# Reading the aromatic face of RsfS with a nanobody

A phenylalanine dominates this site. It sits in a helix of the ribosomal silencing factor RsfS from Chloroflexota, with a second phenylalanine right beside it, and the nanobody studied here sets much of its first two binding loops against the pair. RsfS is known for keeping the large ribosomal subunit from joining the small one. The question is which side chains make a nanobody better suited to this patch.

Every structure and every outcome below is computed; nobody has measured binding for any of these designs.

Target sequence, RsfS: MNKLENSNSLDLSRRIVDIASDQKADDILLLDVRSQIYYTDFLVFFSMDTDRQINAVVRDIESQLKANGNTLYTKEGLAENGWVVMDFFDVIVHIFKPEVREIYQLEKFFEFGTELVRMI

Starting nanobody: QVQLQESGGGLVQAGGSLRLSCAASGSIDRILLMGWYRQAPGKLRELVAAILDVGITNYADSVKGRFTISRDNAKNTVYLQMNSLKAEDTAVYYCNALVLLDGTLNSYWGQGTQVTVSS

Computed backbone of the complex, before any changes:
């Protein structure tokens, strides 16, 4: 049995946080929303300054998680528009340029969630 | 390619109520977020209320308990019920929608509707 194929959704979300941190993402937030909403277990939010940085972190997350047996369900948005969403079923990743993040304040929709990670 | 049409603004006495509507039309696969922002003269635009396609809402602290946002996904329309209006609520109210089309997320803004609350 491949050990990586047995990772749970919390381990998956923590791995995504580590990838984002290694890529120098800003303002990383991991929320536990289990039993609070029906469509996912964890939300990851972070900011990147440029299109290139967003595209690089998206490729890195997708590649590492696929190698780990976690298949991306959908990817929506474009880096040039400042908001990309990656849906891995049990974990949803929101990647923003800082200006777009401030406009929408998406994490405030989920204040009922438990903060597991907050990195500035 | 997407148009937002606001309605429902006007002049109202303090303590009164107004209901704003905003309908989205055009080529749309899904609207992830619809919301209302406002801007008073000499101030920055601020979030009032927003609602996700899954029904989860976010309200500015200054309007919690007084304003209610709702949406009709079949009509691509968002509503803002504004109760117990105060003079400080006077502003131009702008509708915003985050629209998904062919895998692309784009933000659209309405032209704005004036809300004036008299003392």
């Amino acid at each position: 049995m491949n050990k990586l194929e047995n990772s749970n959704s919390l381990d998956l979300s923590r791995r995504i946080v580590d990838i984002a941190s290694d890529q120098k993402a800003d303002d990383i937030l991991l929320l536990d929303v289990r039993s609070q909403i029906y469509y996912t277990d964890f939300l990851v939010f972070f900011s990147m300054d440029t299109d290139r940085q967003i595209n690089a972190v998206v490729r890195d997350i997708e590649s590492q998680l696929k190698a780990n047996g976690n298949t991306l369900y959908t990817k929506e948005g474009l880096a040039e528009n400042g908001w990309v969403v990656m849906d891995f079923f049990d974990v949803i990743v929101h990647i923003f340029k800082p200006e777009v993040r401030e406009i929408y304040q998406l994490e405030k929709f989920f204040e009922f969630g438990t903060e597991l990670v907050r990195m500035i | 390619q997407v148009q937002l049409q606001e309605s429902g603004g006007g002049l109202v006495q303090a303590g009164g109520s107004l209901r704003l509507s905003c309908a989205a039309s055009g080529s749309i696969d899904r609207i992830l977020l619809m919301g209302w922002y406002r801007q008073a003269p000499g101030k920055l635009r601020e979030l009032v209320a927003a609602i996700l396609d899954v029904g989860i809402t976010n309200y500015a602290d200054s309007v919690k308990g007084r304003f209610t946002i709702s949406r009709d996904n079949a009509k691509n329309t968002v509503y803002l019920q504004m109760n117990s209006l105060k003079a400080e609520d006077t502003a131009v109210y702008y509708c915003n929608a985050l629209v998904l089309l062919d895998g692309t997320l784009n933000s659209y803004w309405g032209q704005g509707t004036q809300v004036t609350v008299s003392s």

Residues are counted sequentially along each chain, so the nanobody numbers do not follow an antibody scheme.

The prominent phenylalanine is the target's Phe109, and its neighbor is Phe110. In the starting model, the binder's Leu33 (CDR1) and Ala50, Leu52, Ile56 and Asn58 (CDR2) all lie against Phe109. CDR3 covers another part of the site: its Leu98 rests on the target's Trp83, its Asn106 hydrogen-bonds to Asn81, and its Ser107 hydrogen-bonds to Tyr104. At the edge, the binder's Arg30 forms a salt bridge with the target's Glu76.

Each variant is compared with the best design so far, and its replacements are kept only if it is predicted to bind better.

## 1. p.Ala50Pro with p.Thr57Pro

Are p.Ala50Pro and p.Thr57Pro together a gain-of-affinity change? No, predicted affinity is about the same, so neither is kept.

Both positions are in CDR2. Ala50 lies against the target's Phe109, and Pro50 does the same. Thr57 only grazes that phenylalanine, and so does Pro57. Proline is still small and nonpolar at position 50, which probably explains why so little changes there.

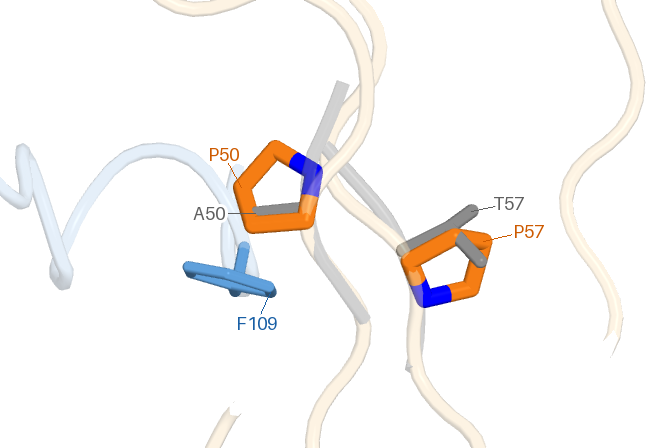
Close-up of p.Ala50Pro and p.Thr57Pro beside the target's Phe109, with the old side chains in gray, the new ones in orange and the target in blue. Dashes in these pictures mark polar contacts in a single prediction; the text counts only contacts that most of the models share.

## 2. p.Gly103Ala

Is the binder improved by p.Gly103Ala? It appears not; the variant is predicted to bind about as well as the best design so far, which stays as it was.

Gly103 is in CDR3, where its backbone hydrogen-bonds to the backbone of the target's Gly77. Ala103 keeps that bond, as a replacement that adds only a methyl group plausibly can. Next door, the binder's Thr104 loses its contact with the target's Leu78, apparently at little cost.

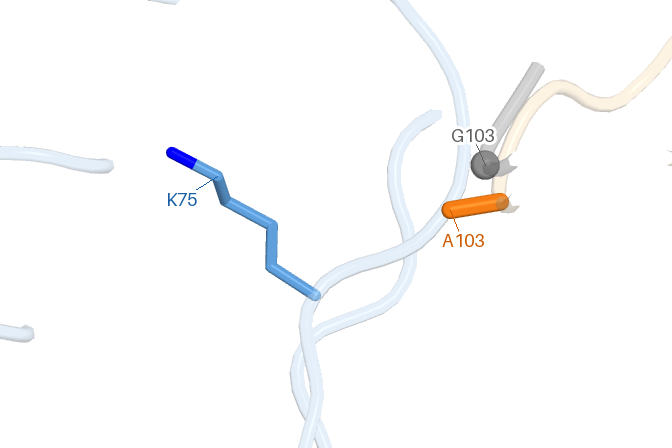
Close-up of p.Gly103Ala, with the target's Lys75 drawn.

## 3. p.Leu100Ile with p.Thr104Asp

How does the variant carrying p.Leu100Ile and p.Thr104Asp stack up against the best design so far? It is predicted to come out ahead, and both replacements are carried forward.

Both sit in CDR3. Leu100 lies against the target's Glu76, and Ile100, the same size and just as greasy, does likewise. Thr104 rests on the target's Leu78, whereas Asp104 makes only glancing contact with Leu78 and Gly77. Meanwhile the binder's Leu105, itself unchanged, picks up a contact with Trp83. That gain may contribute, but the two replacements arrive together, and nothing here says which one matters.

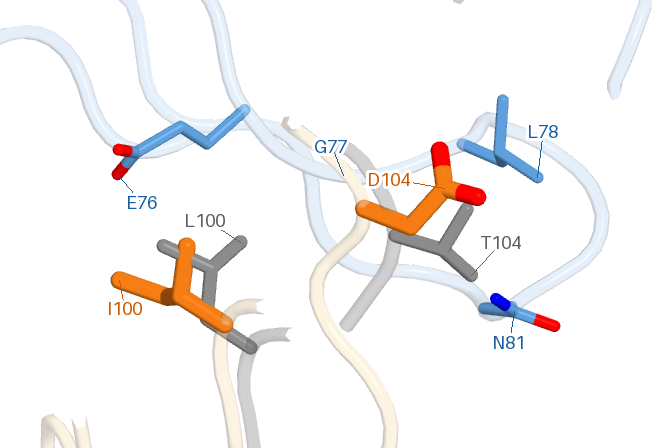
Close-up of p.Leu100Ile and p.Thr104Asp, with the target's Glu76, Gly77, Leu78 and Asn81 drawn.

## 4. p.Asn96Tyr

What does p.Asn96Tyr do to the binder's affinity for RsfS? It is predicted to lower it sharply, so Asn96 stays.

Asn96 is in CDR3, at the margin of the contact with the target's Tyr104. With tyrosine there, the model no longer settles on a reliable placement of the binder, so there are no new contacts to interpret. Tyrosine is much larger than asparagine, and the likely problem is a lack of room for an extra ring at this point.

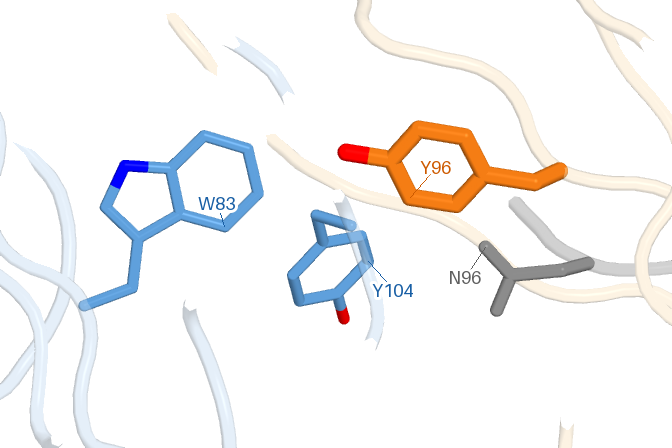
Close-up of p.Asn96Tyr, with the target's Trp83 and Tyr104 drawn.

## 5. p.Asn58Tyr with p.Leu105Tyr

Would you rate p.Asn58Tyr plus p.Leu105Tyr positive, negative or null for affinity? Negative, most likely, and strongly so in the prediction; neither is kept.

In CDR2, Asn58 lies across the target's Lys108 and Phe109. In CDR3, Leu105 sits against Gly77 and Trp83, while its backbone hydrogen-bonds to Asn81. The variant has no trustworthy pose, so the fate of these contacts is unknown. Two bulky, partly polar rings may be more than the interface can absorb, but the pair cannot show which one does the damage.

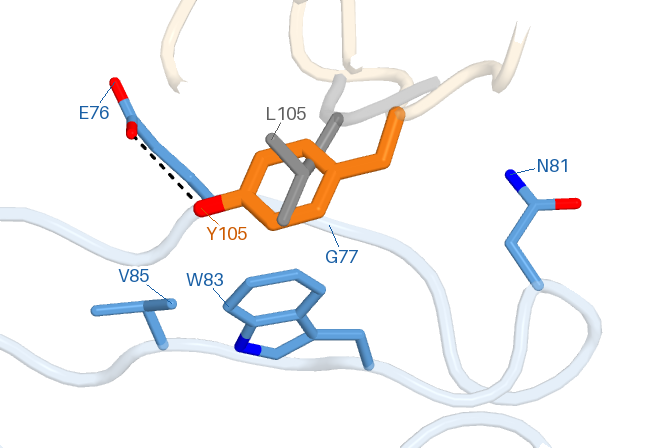
Close-up of p.Leu105Tyr, with the target's Glu76, Gly77, Asn81, Trp83 and Val85 drawn.

## 6. p.Leu52Tyr

If you tried p.Leu52Tyr in the binder, what would you anticipate? The prediction is a steep decline in binding, and Leu52 remains.

Leu52 is the CDR2 residue nestled against both Phe109 and Phe110 of the target. An aromatic residue might look at home there, yet the model cannot place the tyrosine variant with any certainty. Tyrosine is larger than leucine and carries a hydroxyl group, and either feature could suit this greasy contact poorly.

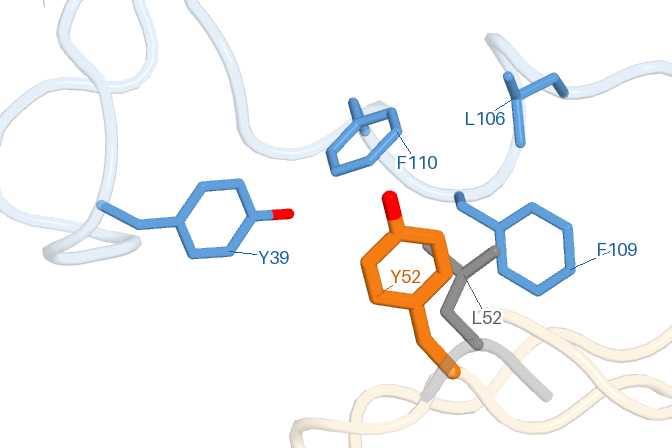
Close-up of p.Leu52Tyr, with the target's Tyr39, Leu106, Phe109 and Phe110 drawn.

## 7. p.Ile56Thr with p.Asn96Arg

Do p.Ile56Thr and p.Asn96Arg bring a gain in affinity? No, they are predicted to reduce it greatly, and both are dropped.

Ile56, in CDR2, reaches three target phenylalanines: Phe109, Phe110 and Phe112. Threonine is smaller and more polar, so it offers them less greasy surface. Asn96, in CDR3, just brushes Tyr104, and arginine puts a long, charged chain there. The binding pose is again unreliable, and the loss cannot be divided between the two positions.

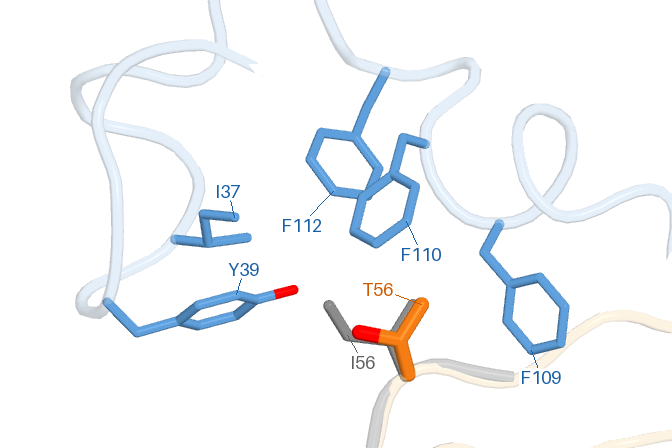
Close-up of p.Ile56Thr, with the variant laid onto the earlier design's pose and the target's Ile37, Tyr39, Phe109, Phe110 and Phe112 drawn.

## 8. p.Leu98Ala with p.Leu105Phe

Is the binder improved by p.Leu98Ala together with p.Leu105Phe? It appears so: predicted binding is better, and both replacements are carried forward.

These CDR3 residues both start out against the target's Trp83. Ala98 is shorter and now touches Tyr104 instead. Phe105 spreads over Glu76, Gly77, Trp83 and Val85, and its backbone keeps the hydrogen bond to Asn81. It is tempting to credit the larger ring with its longer list of contacts, but this variant alone cannot separate the two changes.

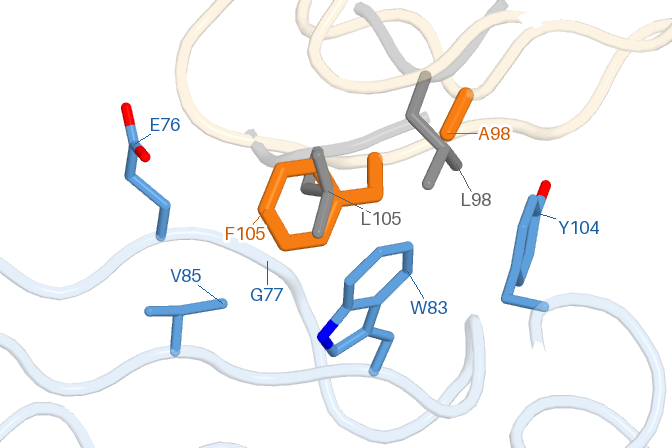
Close-up of p.Leu98Ala and p.Leu105Phe, with the target's Glu76, Gly77, Trp83, Val85 and Tyr104 drawn.

## 9. p.Asn96Leu with p.Ala97Val

How does the variant with p.Asn96Leu and p.Ala97Val compare with the best design so far? The two are predicted to be roughly level, so neither replacement is adopted.

Both positions are in CDR3, and both residues start with only a light touch on the target's Tyr104. Leu96 settles more firmly against that ring, while Val97 has no lasting contact with the target. Leucine is close to asparagine in size, which may be why position 96 accepts it here.

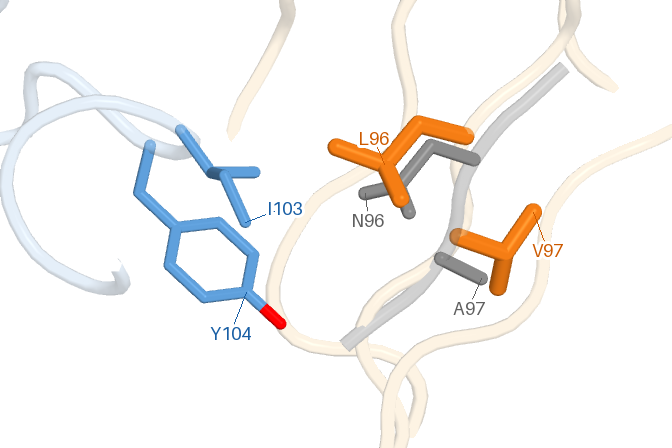
Close-up of p.Asn96Leu and p.Ala97Val, with the target's Ile103 and Tyr104 drawn.

## 10. p.Phe105Leu

What is the effect of p.Phe105Leu on affinity? A large predicted increase, and the replacement is carried forward.

This restores the leucine that CDR3 had at the start, now beside Ala98. Phe105 touches four target residues and has its backbone bond to Asn81; Leu105 keeps only Trp83. Elsewhere, though, the binder's Asn96 gains a hydrogen bond to Tyr104 and lies against it, and Ala98 now reaches Trp83 as well as Tyr104. The smaller side chain may let the loop settle better.

It also clarifies the previous gain. With leucine back at 105, p.Leu98Ala is the only part of that pair still in place, and the design is predicted to be better than before the pair was introduced. The alanine, not the phenylalanine, looks like the useful change.

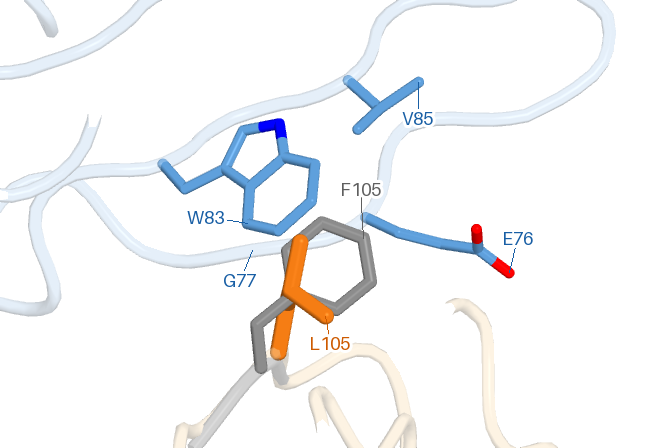
Close-up of p.Phe105Leu, with the target's Glu76, Gly77, Trp83 and Val85 drawn.

## 11. p.Leu52Gln with p.Asp104His

Should p.Leu52Gln plus p.Asp104His be rated positive, negative or null? Negative, most likely, with a large predicted loss; neither is kept.

Leu52, in CDR2, still lies against Phe109 and Phe110. Asp104, in CDR3, now rests on the target's Leu78. No dependable pose emerges for the variant. Glutamine's polar end is a poor match for two phenylalanines, which may well matter, although the histidine cannot be cleared of blame.

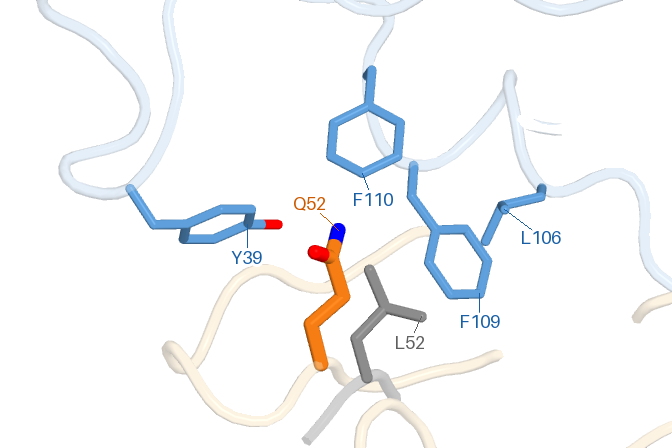
Close-up of p.Leu52Gln, with the target's Tyr39, Leu106, Phe109 and Phe110 drawn.

## 12. p.Leu32Arg with p.Ser107Pro

What would you anticipate from p.Leu32Arg and p.Ser107Pro in the binder? The prediction is a decline, and both are rejected.

Leu32, in CDR1, sits against the target's Trp83. Arg32 stays there, adds Val85 and forms a salt bridge with Glu76. In CDR3, Ser107 gives up its hydrogen bond to Tyr104, since proline's side chain cannot make one, and Asn96 loses its contacts with the same tyrosine. Those losses may outweigh the new salt bridge, though the two replacements are not tested apart.

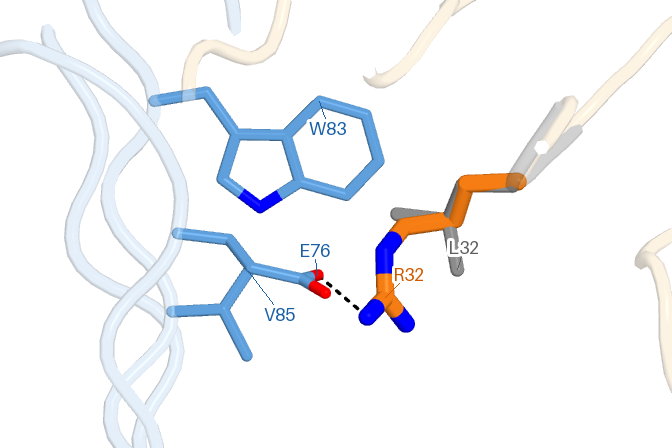
Close-up of p.Leu32Arg, with the target's Glu76, Trp83 and Val85 drawn.

## 13. p.Asn106Ile

Is p.Asn106Ile a gain-of-affinity substitution? No, predicted affinity is essentially unchanged, and Asn106 stays.

This CDR3 asparagine hydrogen-bonds to the target's Asn81. Isoleucine has no polar group to do so and makes only slight contact. Because the prediction hardly moves, that hydrogen bond is probably not a major support of the interface.

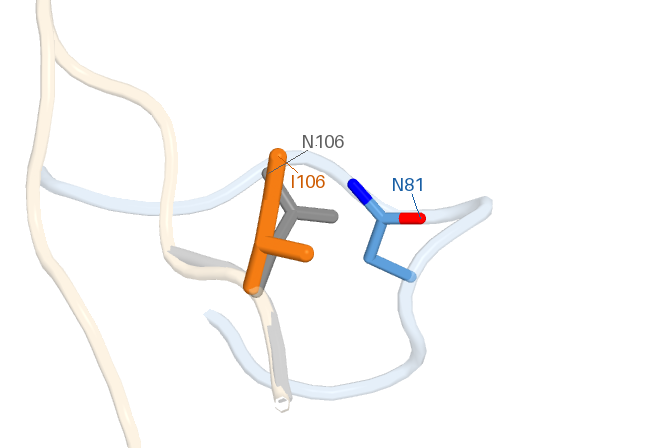
Close-up of p.Asn106Ile, with the target's Asn81 drawn.

## 14. p.Leu52Asp with p.Thr57Arg

Is this binder improved by p.Leu52Asp and p.Thr57Arg? It appears not; binding is predicted to be far weaker, and neither is kept.

In CDR2, Asp52 still touches Phe109 but loses Phe110. Arg57, like Thr57, merely skims Phe109. The binder's Leu33 gains contacts with Trp83 and Leu106, without rescuing the prediction. A negative charge against greasy rings is a plausible cause, though the arginine arrives with it.

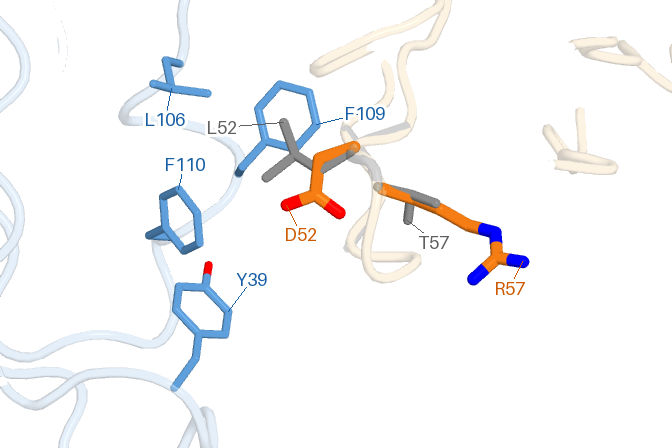
Close-up of p.Leu52Asp and p.Thr57Arg, with the target's Tyr39, Leu106, Phe109 and Phe110 drawn.

## 15. p.Ala98Gly with p.Ser107Ala

How does the variant with p.Ala98Gly and p.Ser107Ala fare against the best design so far? It falls far behind in the prediction, and both replacements are dropped.

In CDR3, Ala98 touches Trp83 and Tyr104; Gly98, with no side chain, loses the tryptophan and barely meets the tyrosine. Ala107 cannot make the side-chain hydrogen bond that Ser107 has with Tyr104. Asn96 lets go of that tyrosine too. The contact around Tyr104 thins out as a whole, and the two replacements share responsibility.

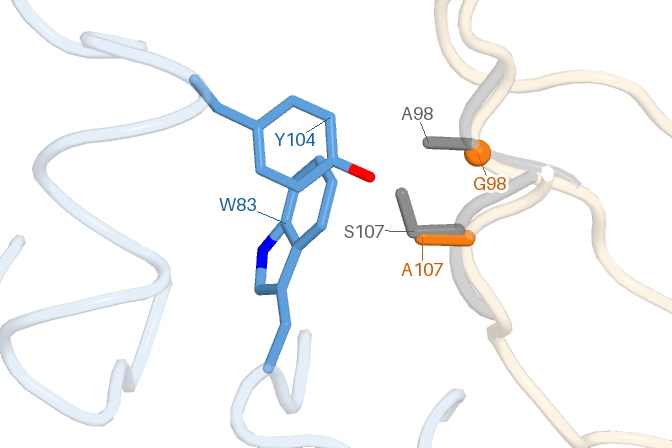
Close-up of p.Ala98Gly and p.Ser107Ala, with the target's Trp83 and Tyr104 drawn.

## 16. p.Val54Tyr with p.Asn96Val

What do p.Val54Tyr and p.Asn96Val do to the binder's affinity? They are predicted to decrease it, so neither is adopted.

Val54, in CDR2, lies against the target's Tyr39, and Tyr54 does too. In CDR3, Val96 still rests on Tyr104 but, lacking a polar side chain, loses Asn96's hydrogen bond. That loss may contribute, but the contacts do not settle which replacement costs more.

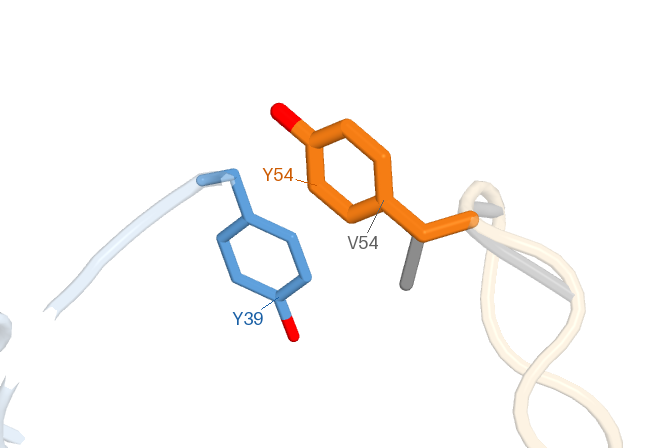
Close-up of p.Val54Tyr, with the target's Tyr39 drawn.

## The design that remains

The overall best is the variant reached with p.Phe105Leu. It differs from the starting nanobody by three CDR3 replacements: p.Leu98Ala, p.Leu100Ile and p.Thr104Asp. It is predicted to bind far better than the start, and its interface is modelled with confidence.

Final nanobody: QVQLQESGGGLVQAGGSLRLSCAASGSIDRILLMGWYRQAPGKLRELVAAILDVGITNYADSVKGRFTISRDNAKNTVYLQMNSLKAEDTAVYYCNAAVILDGDLNSYWGQGTQVTVSS

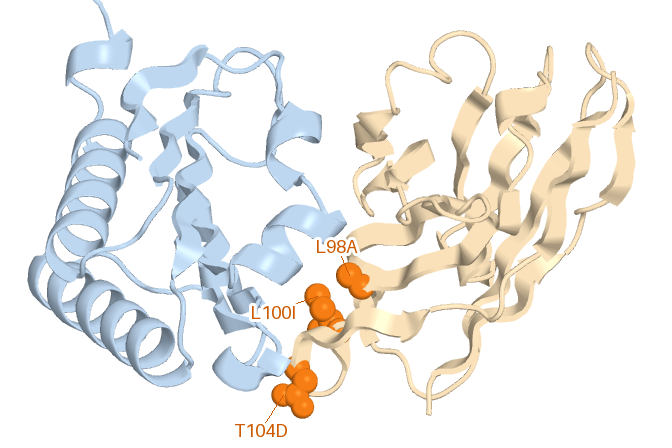
The whole final complex, with the target in pale blue, the binder in pale orange and the side chains that differ from the start shown as orange spheres.

## What this target wants from a binder

The predictions favor a greasy CDR2 against Phe109 and Phe110. Position 52 wants leucine: tyrosine fails there by itself, and glutamine and aspartate fail in pairs. Isoleucine at 56 fits the same logic, but its one replacement, threonine, was tested alongside another change.

Around Trp83 and Tyr104, they favor compact CDR3 side chains. Alanine at 98 looks better than leucine, while glycine appears in a much weaker pair. Leucine at 105 beats phenylalanine, even with fewer contacts of its own. At 96, asparagine serves well and tyrosine is to be avoided; leucine seems tolerable. Serine at 107 is worth keeping for its hydrogen bond to Tyr104, since both pairs that remove it are predicted to be weaker.

Isoleucine at 100 and aspartate at 104 help as a pair, with the credit unresolved. Positions 50, 103 and 106 look forgiving of the replacements tried. Arg30, with its salt bridge to Glu76, and Tyr37, whose side chain hydrogen-bonds to the backbone of Ile103, were never varied, so their importance remains an assumption.

Above all, avoid putting polar or charged groups against the phenylalanines, and don't count on bulk or one new salt bridge to make up for a poorer fit elsewhere.